Student: What surface does the binder cover on this target, the RNA polymerase subunit sigma-70 from Bacteroidota?

The target sequence is MPNLINNTSDTTLIALIKDGDSSAFRQLVDRYKDVSLSLAFSILKDSDIAEDALQESFLKVYKNIHKFRAKASFATWLYRIVVNTSIKEAMKMLKSDEALLLQLYYLSELSVKEIMLVTKFKRSKVKVTLHRGRENLRLVLGNILGEEIELLL

The starting minibinder is MSVKMNVEEKLLYVALMIAIEDGNLERAVMALRALFRRTDSKEQRREIAALIQKLIRESEAAASSGGGLSQEQFEELRRRVREQFRERMAQ

Computed backbone of the complex, before any changes:
Amino acid sequence: MPNLINNTSDTTLIALIKDGDSSAFRQLVDRYKDVSLSLAFSILKDSDIAEDALQESFLKVYKNIHKFRAKASFATWLYRIVVNTSIKEAMKMLKSDEALLLQLYYLSELSVKEIMLVTKFKRSKVKVTLHRGRENLRLVLGNILGEEIELLL
Amino acid sequence: MSVKMNVEEKLLYVALMIAIEDGNLERAVMALRALFRRTDSKEQRREIAALIQKLIRESEAAASSGGGLSQEQFEELRRRVREQFRERMAQ
Repeated sequence: MPNLINNTSDTTLIALIKDGDSSAFRQLVDRYKDVSLSLAFSILKDSDIAEDALQESFLKVYKNIHKFRAKASFATWLYRIVVNTSIKEAMKMLKSDEALLLQLYYLSELSVKEIMLVTKFKRSKVKVTLHRGRENLRLVLGNILGEEIELLL
Repeated sequence: MSVKMNVEEKLLYVALMIAIEDGNLERAVMALRALFRRTDSKEQRREIAALIQKLIRESEAAASSGGGLSQEQFEELRRRVREQFRERMAQ
């Protein structure tokens, strides 16, 4: 006799988690981990960093599950946490020479020549680093802004 | 009374400037909205909102005539954005 697989609802699992049931939390994680990892990877483009962002995201879910108000589905709430965590991690990735040069060029309004003088970088390094910085920021922000609008409705 | 920009706001400002360079109105408006949400000053929020609404109106007018914003309109936007945020960047 075929048995239906137990499809405990997200609502039921969340209620159990709020009562301290760690098995219910593992079930919720297992339900969503593959989609959430794919989402984090789409933003971060690095498997190890995406895995770390996913772990941090589920820790945030566990810590904040009592704040979930069911205005949106749990999936929507979870994916917002995954996206925001991944964006924060992606912003840290710009904390290299790229972030420095973007700040000098756009915030401090230095020319390429002035950046060369301040940083001691050769002209080619300044140009390549700014180009890469712009590309990375376009990618990160394009994903952030599109998804952030949808999550905020 | 200007409030210094934090790291997140600085990155959003840079993204806004890149969007303007690209002629990408959609990204420019989105970056401005993100900055609006992160700005504490009511006066500065009002100024950002006015800029967003001006851009939307210009975009709608351009769409009615079958085009997008001109290069000159994007350069004026860049100038206005720089002026509006200048004091916050100097701190």

Tutor: It covers a largely helical, hydrophobic patch that includes the target's Met91, Leu102, Tyr106, Leu107, Leu137, Leu141 and Leu145, bordered by the charged Glu109, Arg134, Arg138 and Glu148. The binder's first helix makes most of the contacts, helped by its second and fourth. All structures and outcomes here, whether gains, losses or ties, are computed estimates rather than measurements.

Student: The first trial changes the binder with Glu8Asp + Met30Leu + Ala31Phe + Arg38Val. How does it fare?

Tutor: It scores about level with the start, which remains the working design. The pose shifts, and Phe31 settles against the target's Leu141 and Leu145. However, binder position 8 loses Met91, position 30 loses Ile149, and position 38 loses its salt bridge to Glu148. Gains and losses may cancel.

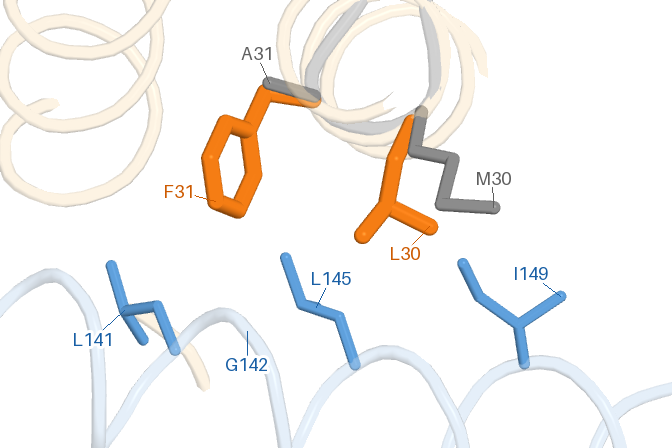
Met30Leu and Ala31Phe near target Leu141, Leu145 and Ile149, with the old binder overlaid on the new pose, old side chains gray, new ones orange and target residues blue. Here and below, any dashes link polar atoms that lie close in one sampled model; the discussion ignores those that don't recur across predictions.

Student: What about Ala15Met, in the first helix?

Tutor: The outcome is essentially unchanged. Methionine keeps alanine's contact with target Leu141 and reaches Leu145, but binder Glu8 and Met30 lose their contacts with Met91 and Ile149. The longer side chain fits without a net benefit.

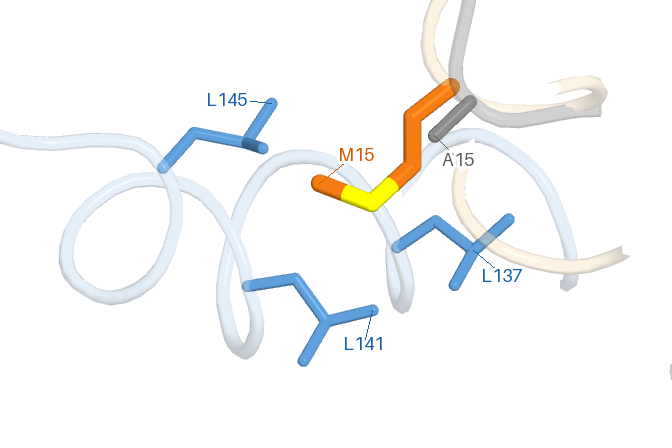
Ala15Met beside target Leu137, Leu141 and Leu145.

Student: And Glu21Val + Arg37Phe?

Tutor: That pair scores below the working design, with no reliable placement on the target. Binder Glu21 normally hydrogen-bonds to Tyr106 and forms a salt bridge with Arg134, while binder Arg37 pairs with Glu148. Hydrophobic side chains cannot supply those bonds, though either loss could be responsible.

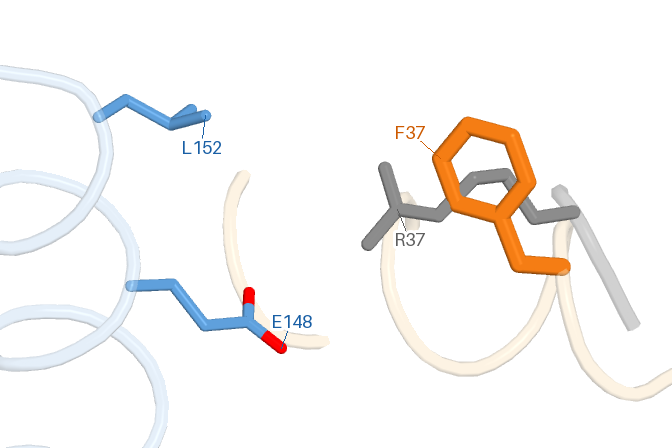
Arg37Phe near target Glu148 and Leu152.

Student: What does Met89Tyr do in the fourth helix?

Tutor: It ties, roughly. Tyrosine rests on target Leu107 as methionine does and adds a hydrogen bond to Glu109. A bond at this edge may gain little because water competes for it.

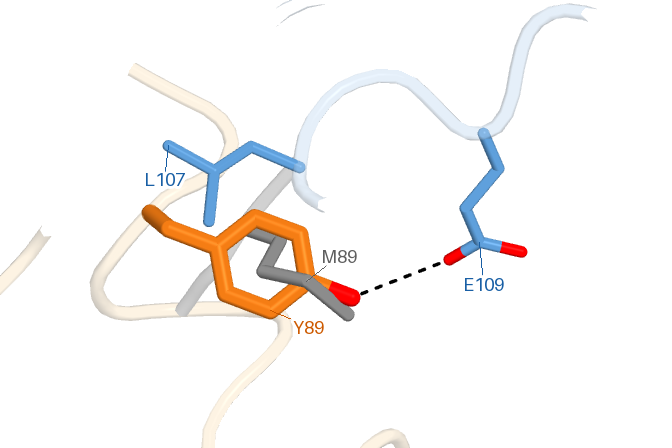
Met89Tyr beside target Leu107 and Glu109.

Student: How about Asn6Ser + Lys10Gln + Glu26Asp + Ser64Ala?

Tutor: These make no real difference. Binder positions 6, 26 and 64 have no lasting target contact before or after. Gln10 lies against target Leu107 as lysine does, suggesting that this contact needs no charge.

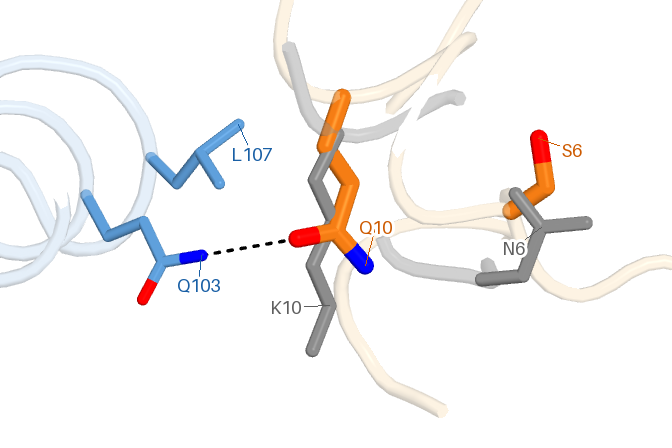
Lys10Gln and Asn6Ser, with target Gln103 and Leu107.

Student: What comes of Glu8Lys + Leu11His + Tyr13Val + Arg37Phe?

Tutor: The variant scores below the working design, and its position is uncertain. It disturbs both binder residues touching target Met91, shrinks the ring lying on Leu107, and again removes the salt bridge to Glu148. Polar histidine may suit Met91 poorly, but its effect cannot be separated.

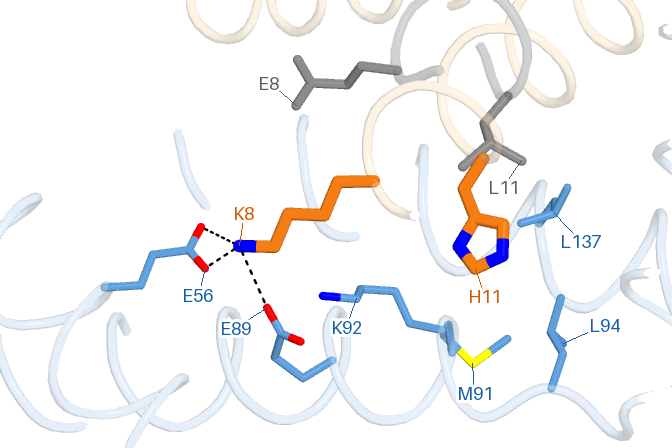
Leu11His and Glu8Lys, with target residues including Met91, Leu94 and Leu137.

Student: And Ala19Ser + Met89Leu?

Tutor: They come out about even. Binder position 19 makes no persistent target contact either way, and Leu89 preserves the contact with target Leu107. Methionine, tyrosine and leucine all seem adequate there.

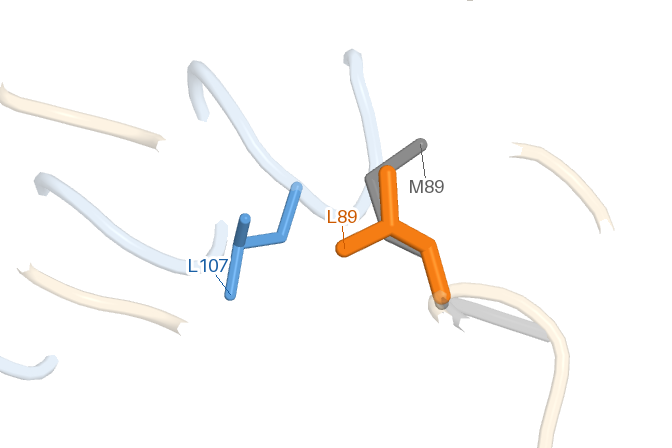
Met89Leu beside target Leu107, with the old binder overlaid on the new pose.

Student: What happens with Ile18His + Met30Val?

Tutor: This trial scores below the working design and yields no dependable pose. Binder Ile18 normally nestles among the target's Tyr106, Arg134, Leu137 and Arg138, where histidine may be too polar. Valine also shortens the side chain reaching Leu145 and Ile149, so both could contribute.

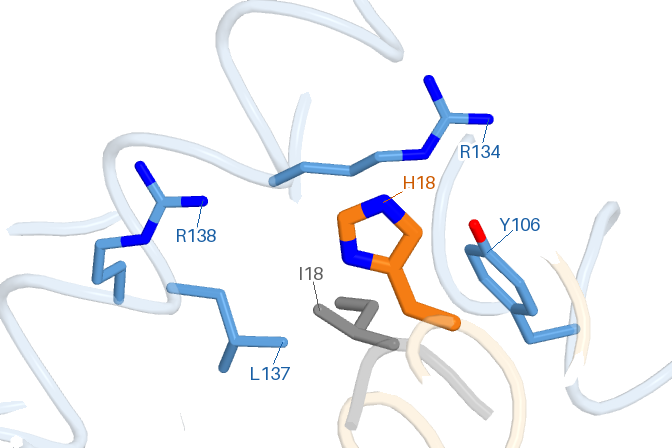
Ile18His among target Tyr106, Arg134, Leu137 and Arg138.

Student: How does Glu8Asn + Leu11Trp compare?

Tutor: It scores far above the start and becomes the working design. Where leucine meets only target Met91, tryptophan also reaches Leu94, Ala99, Leu102, Gln103 and Leu137. Asn8 leaves Met91 and grazes Asn84, Ile87 and Lys88. Elsewhere, binder Arg37 gains a salt bridge to Glu150, while Arg38 loses its bridge to Glu148. Filling a mostly hydrophobic pocket with the large ring is the likeliest explanation, although the replacements are not tested separately.

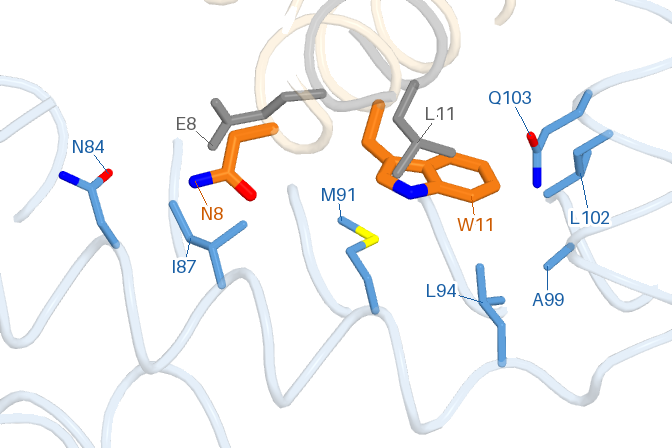
Leu11Trp and Glu8Asn, with target residues including Ile87, Met91, Leu94, Ala99 and Leu102.

Student: From there, what about Lys10Tyr + Ile18Val + Glu21Lys + Asp22Leu?

Tutor: The result scores far below the working design, with no trustworthy pose. Binder Glu21 and Asp22 normally pair with target Arg134 and Arg138. Both acids disappear, and Lys21 may repel the arginines. Smaller Val18, or Tyr10 at the Leu107 contact, could add to the loss.

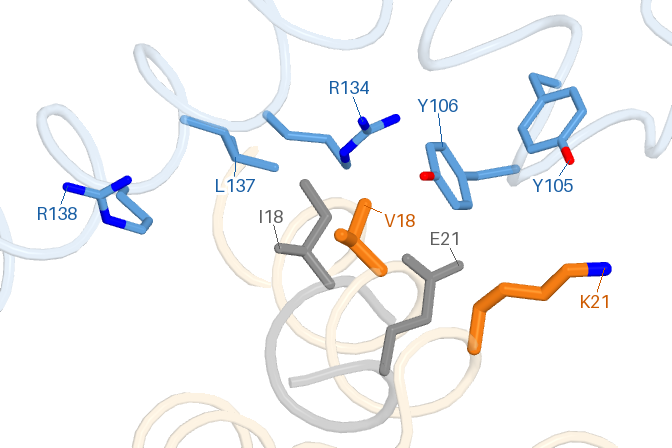
Ile18Val and Glu21Lys near target Tyr106, Arg134, Leu137 and Arg138.

Student: And Asn6Thr + Leu12Ile + Met30Lys + Arg38Tyr?

Tutor: This set scores above the working design and is carried forward. Tyr38 keeps the hydrogen bond that arginine now makes to target Asn84 and adds packing against Leu153. Lys30 still lies on Leu145, Ile12 brushes Leu141 and Leu145, and Thr6 has no regular contact. Binder Arg27 gains contact with Arg138, while Arg37 loses its bridge to Glu150. Tyrosine's combination of ring and hydroxyl plausibly helps, but the credit belongs to the group.

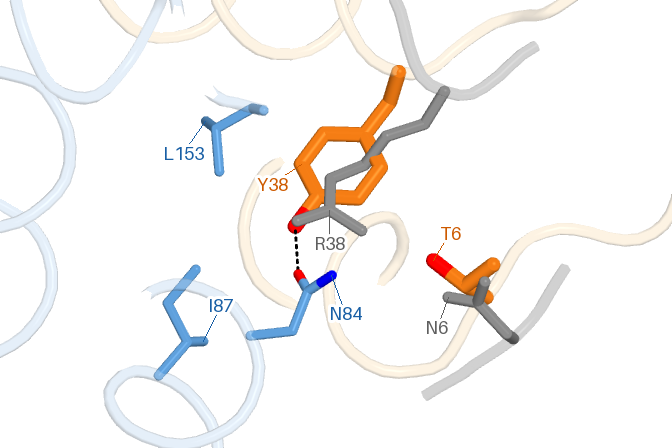
Arg38Tyr and Asn6Thr, with target Asn84, Ile87 and Leu153.

Student: What is the effect of Lys10Pro + Tyr13Ser + Tyr38Asn + Met89Phe?

Tutor: Together they score far below the working design. Pro10 and Ser13 hardly reach target Leu107, although Phe89 still covers it, and proline may distort the first helix. Asn38 loses both Asn84 and Leu153, and binder Glu21 loses its salt bridge to Arg134. Several parts of the interface thin out at once.

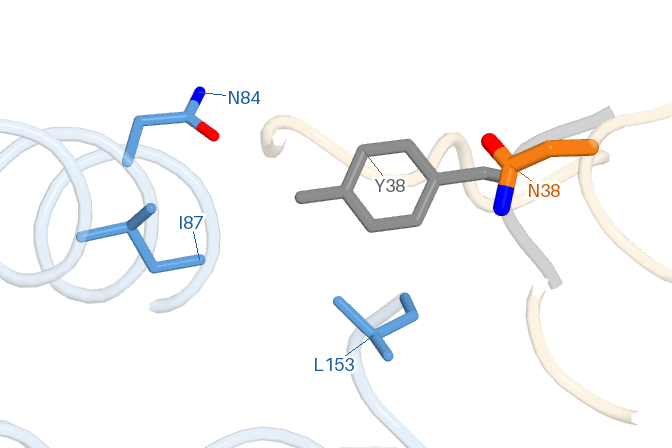
Tyr38Asn near target Asn84, Ile87 and Leu153.

Student: How about Glu21Arg + Arg27Asn + Ala31Val + Arg82Asp?

Tutor: That also scores far below, with no convincing placement. Binder Glu21 and Arg82 normally pair with target Arg134 and Glu109, so both reversals would bring like charges together. Arg27's hydrogen bond to the Arg138 backbone is also at risk, whereas Ala31 only skims Leu145. Charge mismatch is a reasonable inference.

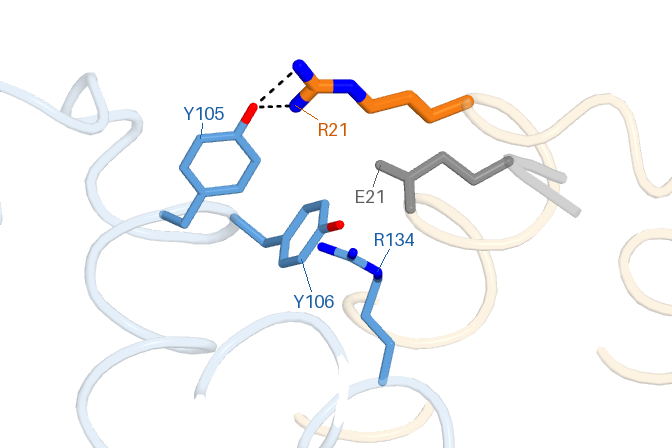
Glu21Arg near target Tyr105, Tyr106 and Arg134.

Student: What does Ala34Met do in the second helix?

Tutor: It scores above the working design and takes its place. Alanine scarcely reaches target Leu145 and Leu153, whereas methionine packs against Ile144, Leu145 and Glu150. The gain belongs to this lone replacement, probably because its flexible, nonpolar chain fills spare room, even though binder Arg27 stops packing against Arg138.

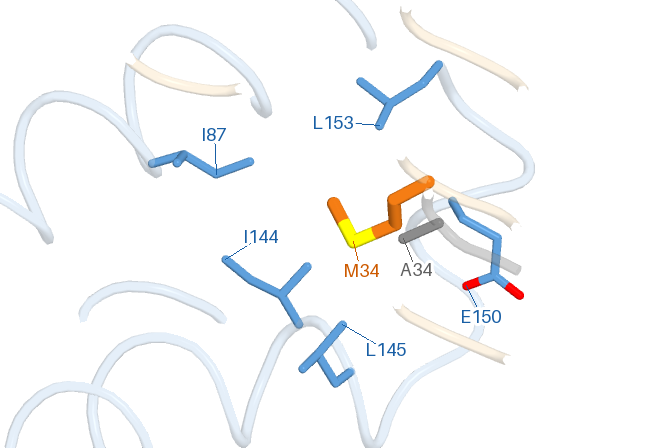
Ala34Met among target Ile87, Ile144, Leu145, Glu150 and Leu153.

Student: And Asn8Gln + Tyr13Asn + Ile18Trp + Tyr38Phe?

Tutor: The combination scores far below the working design. The pose shifts, with Trp18 trading target Arg134 for Leu141 and Asn13 losing Leu107. Gln8 and Phe38 both touch Asn84 but lack their predecessors' hydrogen bonds to it. Binder Trp11 also slips away from Leu94 and Ala99. The bulk at position 18 may displace the helix, though any of these replacements could matter.

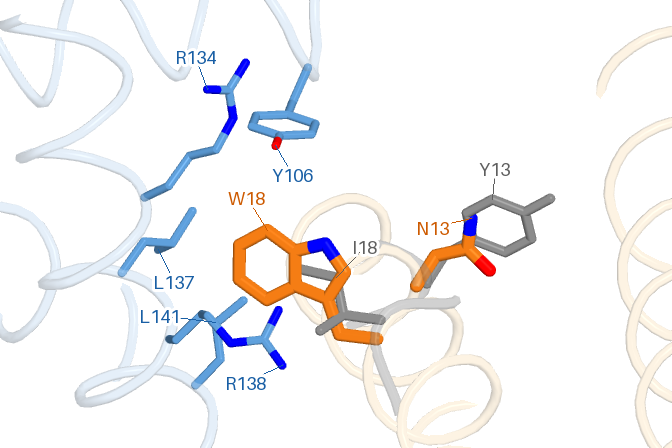
Ile18Trp and Tyr13Asn, with target Tyr106, Arg134, Leu137, Arg138 and Leu141, and the old binder overlaid on the new pose.

Student: What about Asn8Lys + Trp11Leu + Lys30Arg + Gln73Glu?

Tutor: It scores far below the working design, and no pose is credible. Leu11 removes the ring from the target pocket around Leu94 and Leu102, while Lys8 replaces the asparagine now bonded to Asn84's backbone. Swapping Lys30 on Leu145 is conservative, and Gln73 lies outside the interface. This fits a major role for Trp11 without isolating it.

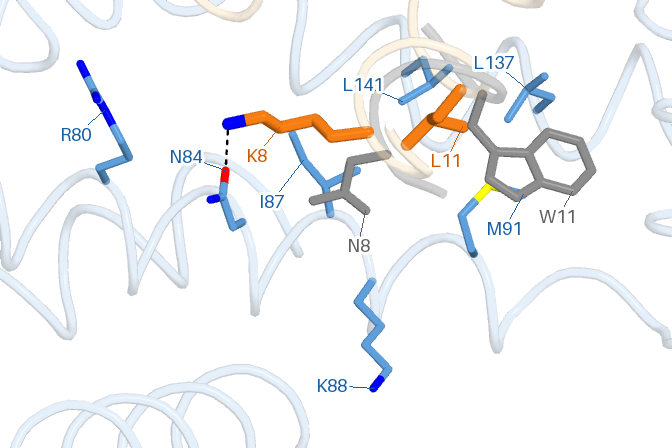
Trp11Leu and Asn8Lys, with target residues including Asn84, Ile87, Met91 and Leu137.

Student: Which design is best overall?

Tutor: The one carrying Asn6Thr + Glu8Asn + Leu11Trp + Leu12Ile + Met30Lys + Ala34Met + Arg38Tyr. It scores far above the start, with a confidently predicted interface.

Its sequence is MSVKMTVNEKWIYVALMIAIEDGNLERAVKALRMLFRYTDSKEQRREIAALIQKLIRESEAAASSGGGLSQEQFEELRRRVREQFRERMAQ

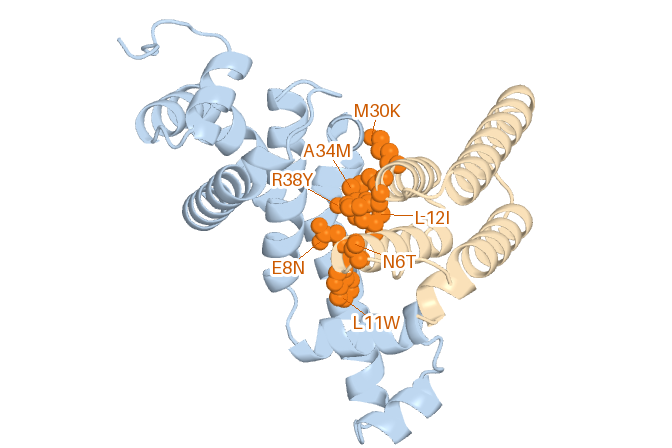
The final complex, with the target pale blue, the binder pale orange and side chains that differ from the start as orange spheres.

Student: So what does this target want from a binder?

Tutor: The predictions favor a large aromatic at binder position 11, filling the target pocket from Met91 to Leu102, and a long hydrophobic side chain at 34, against Ile144 and Leu145. Val14 and Ile18 supply compact packing around target Tyr106 and Leu137, while binder Tyr13 covers Leu107.

Around that core, they favor acids at binder positions 21 and 22 facing the target's arginines, a base at 82 facing Glu109, and Asn8 and Tyr38 hydrogen-bonding to Asn84. Binder positions 15 and 89 tolerate some variety.

They disfavor removing or reversing the paired charges at 21, 22 and 82, shrinking 11, 13 or 38, putting a polar or bulky residue at 18, and placing proline in the first helix. Those warnings come from grouped replacements, so each is less certain than the predicted benefit of Met34.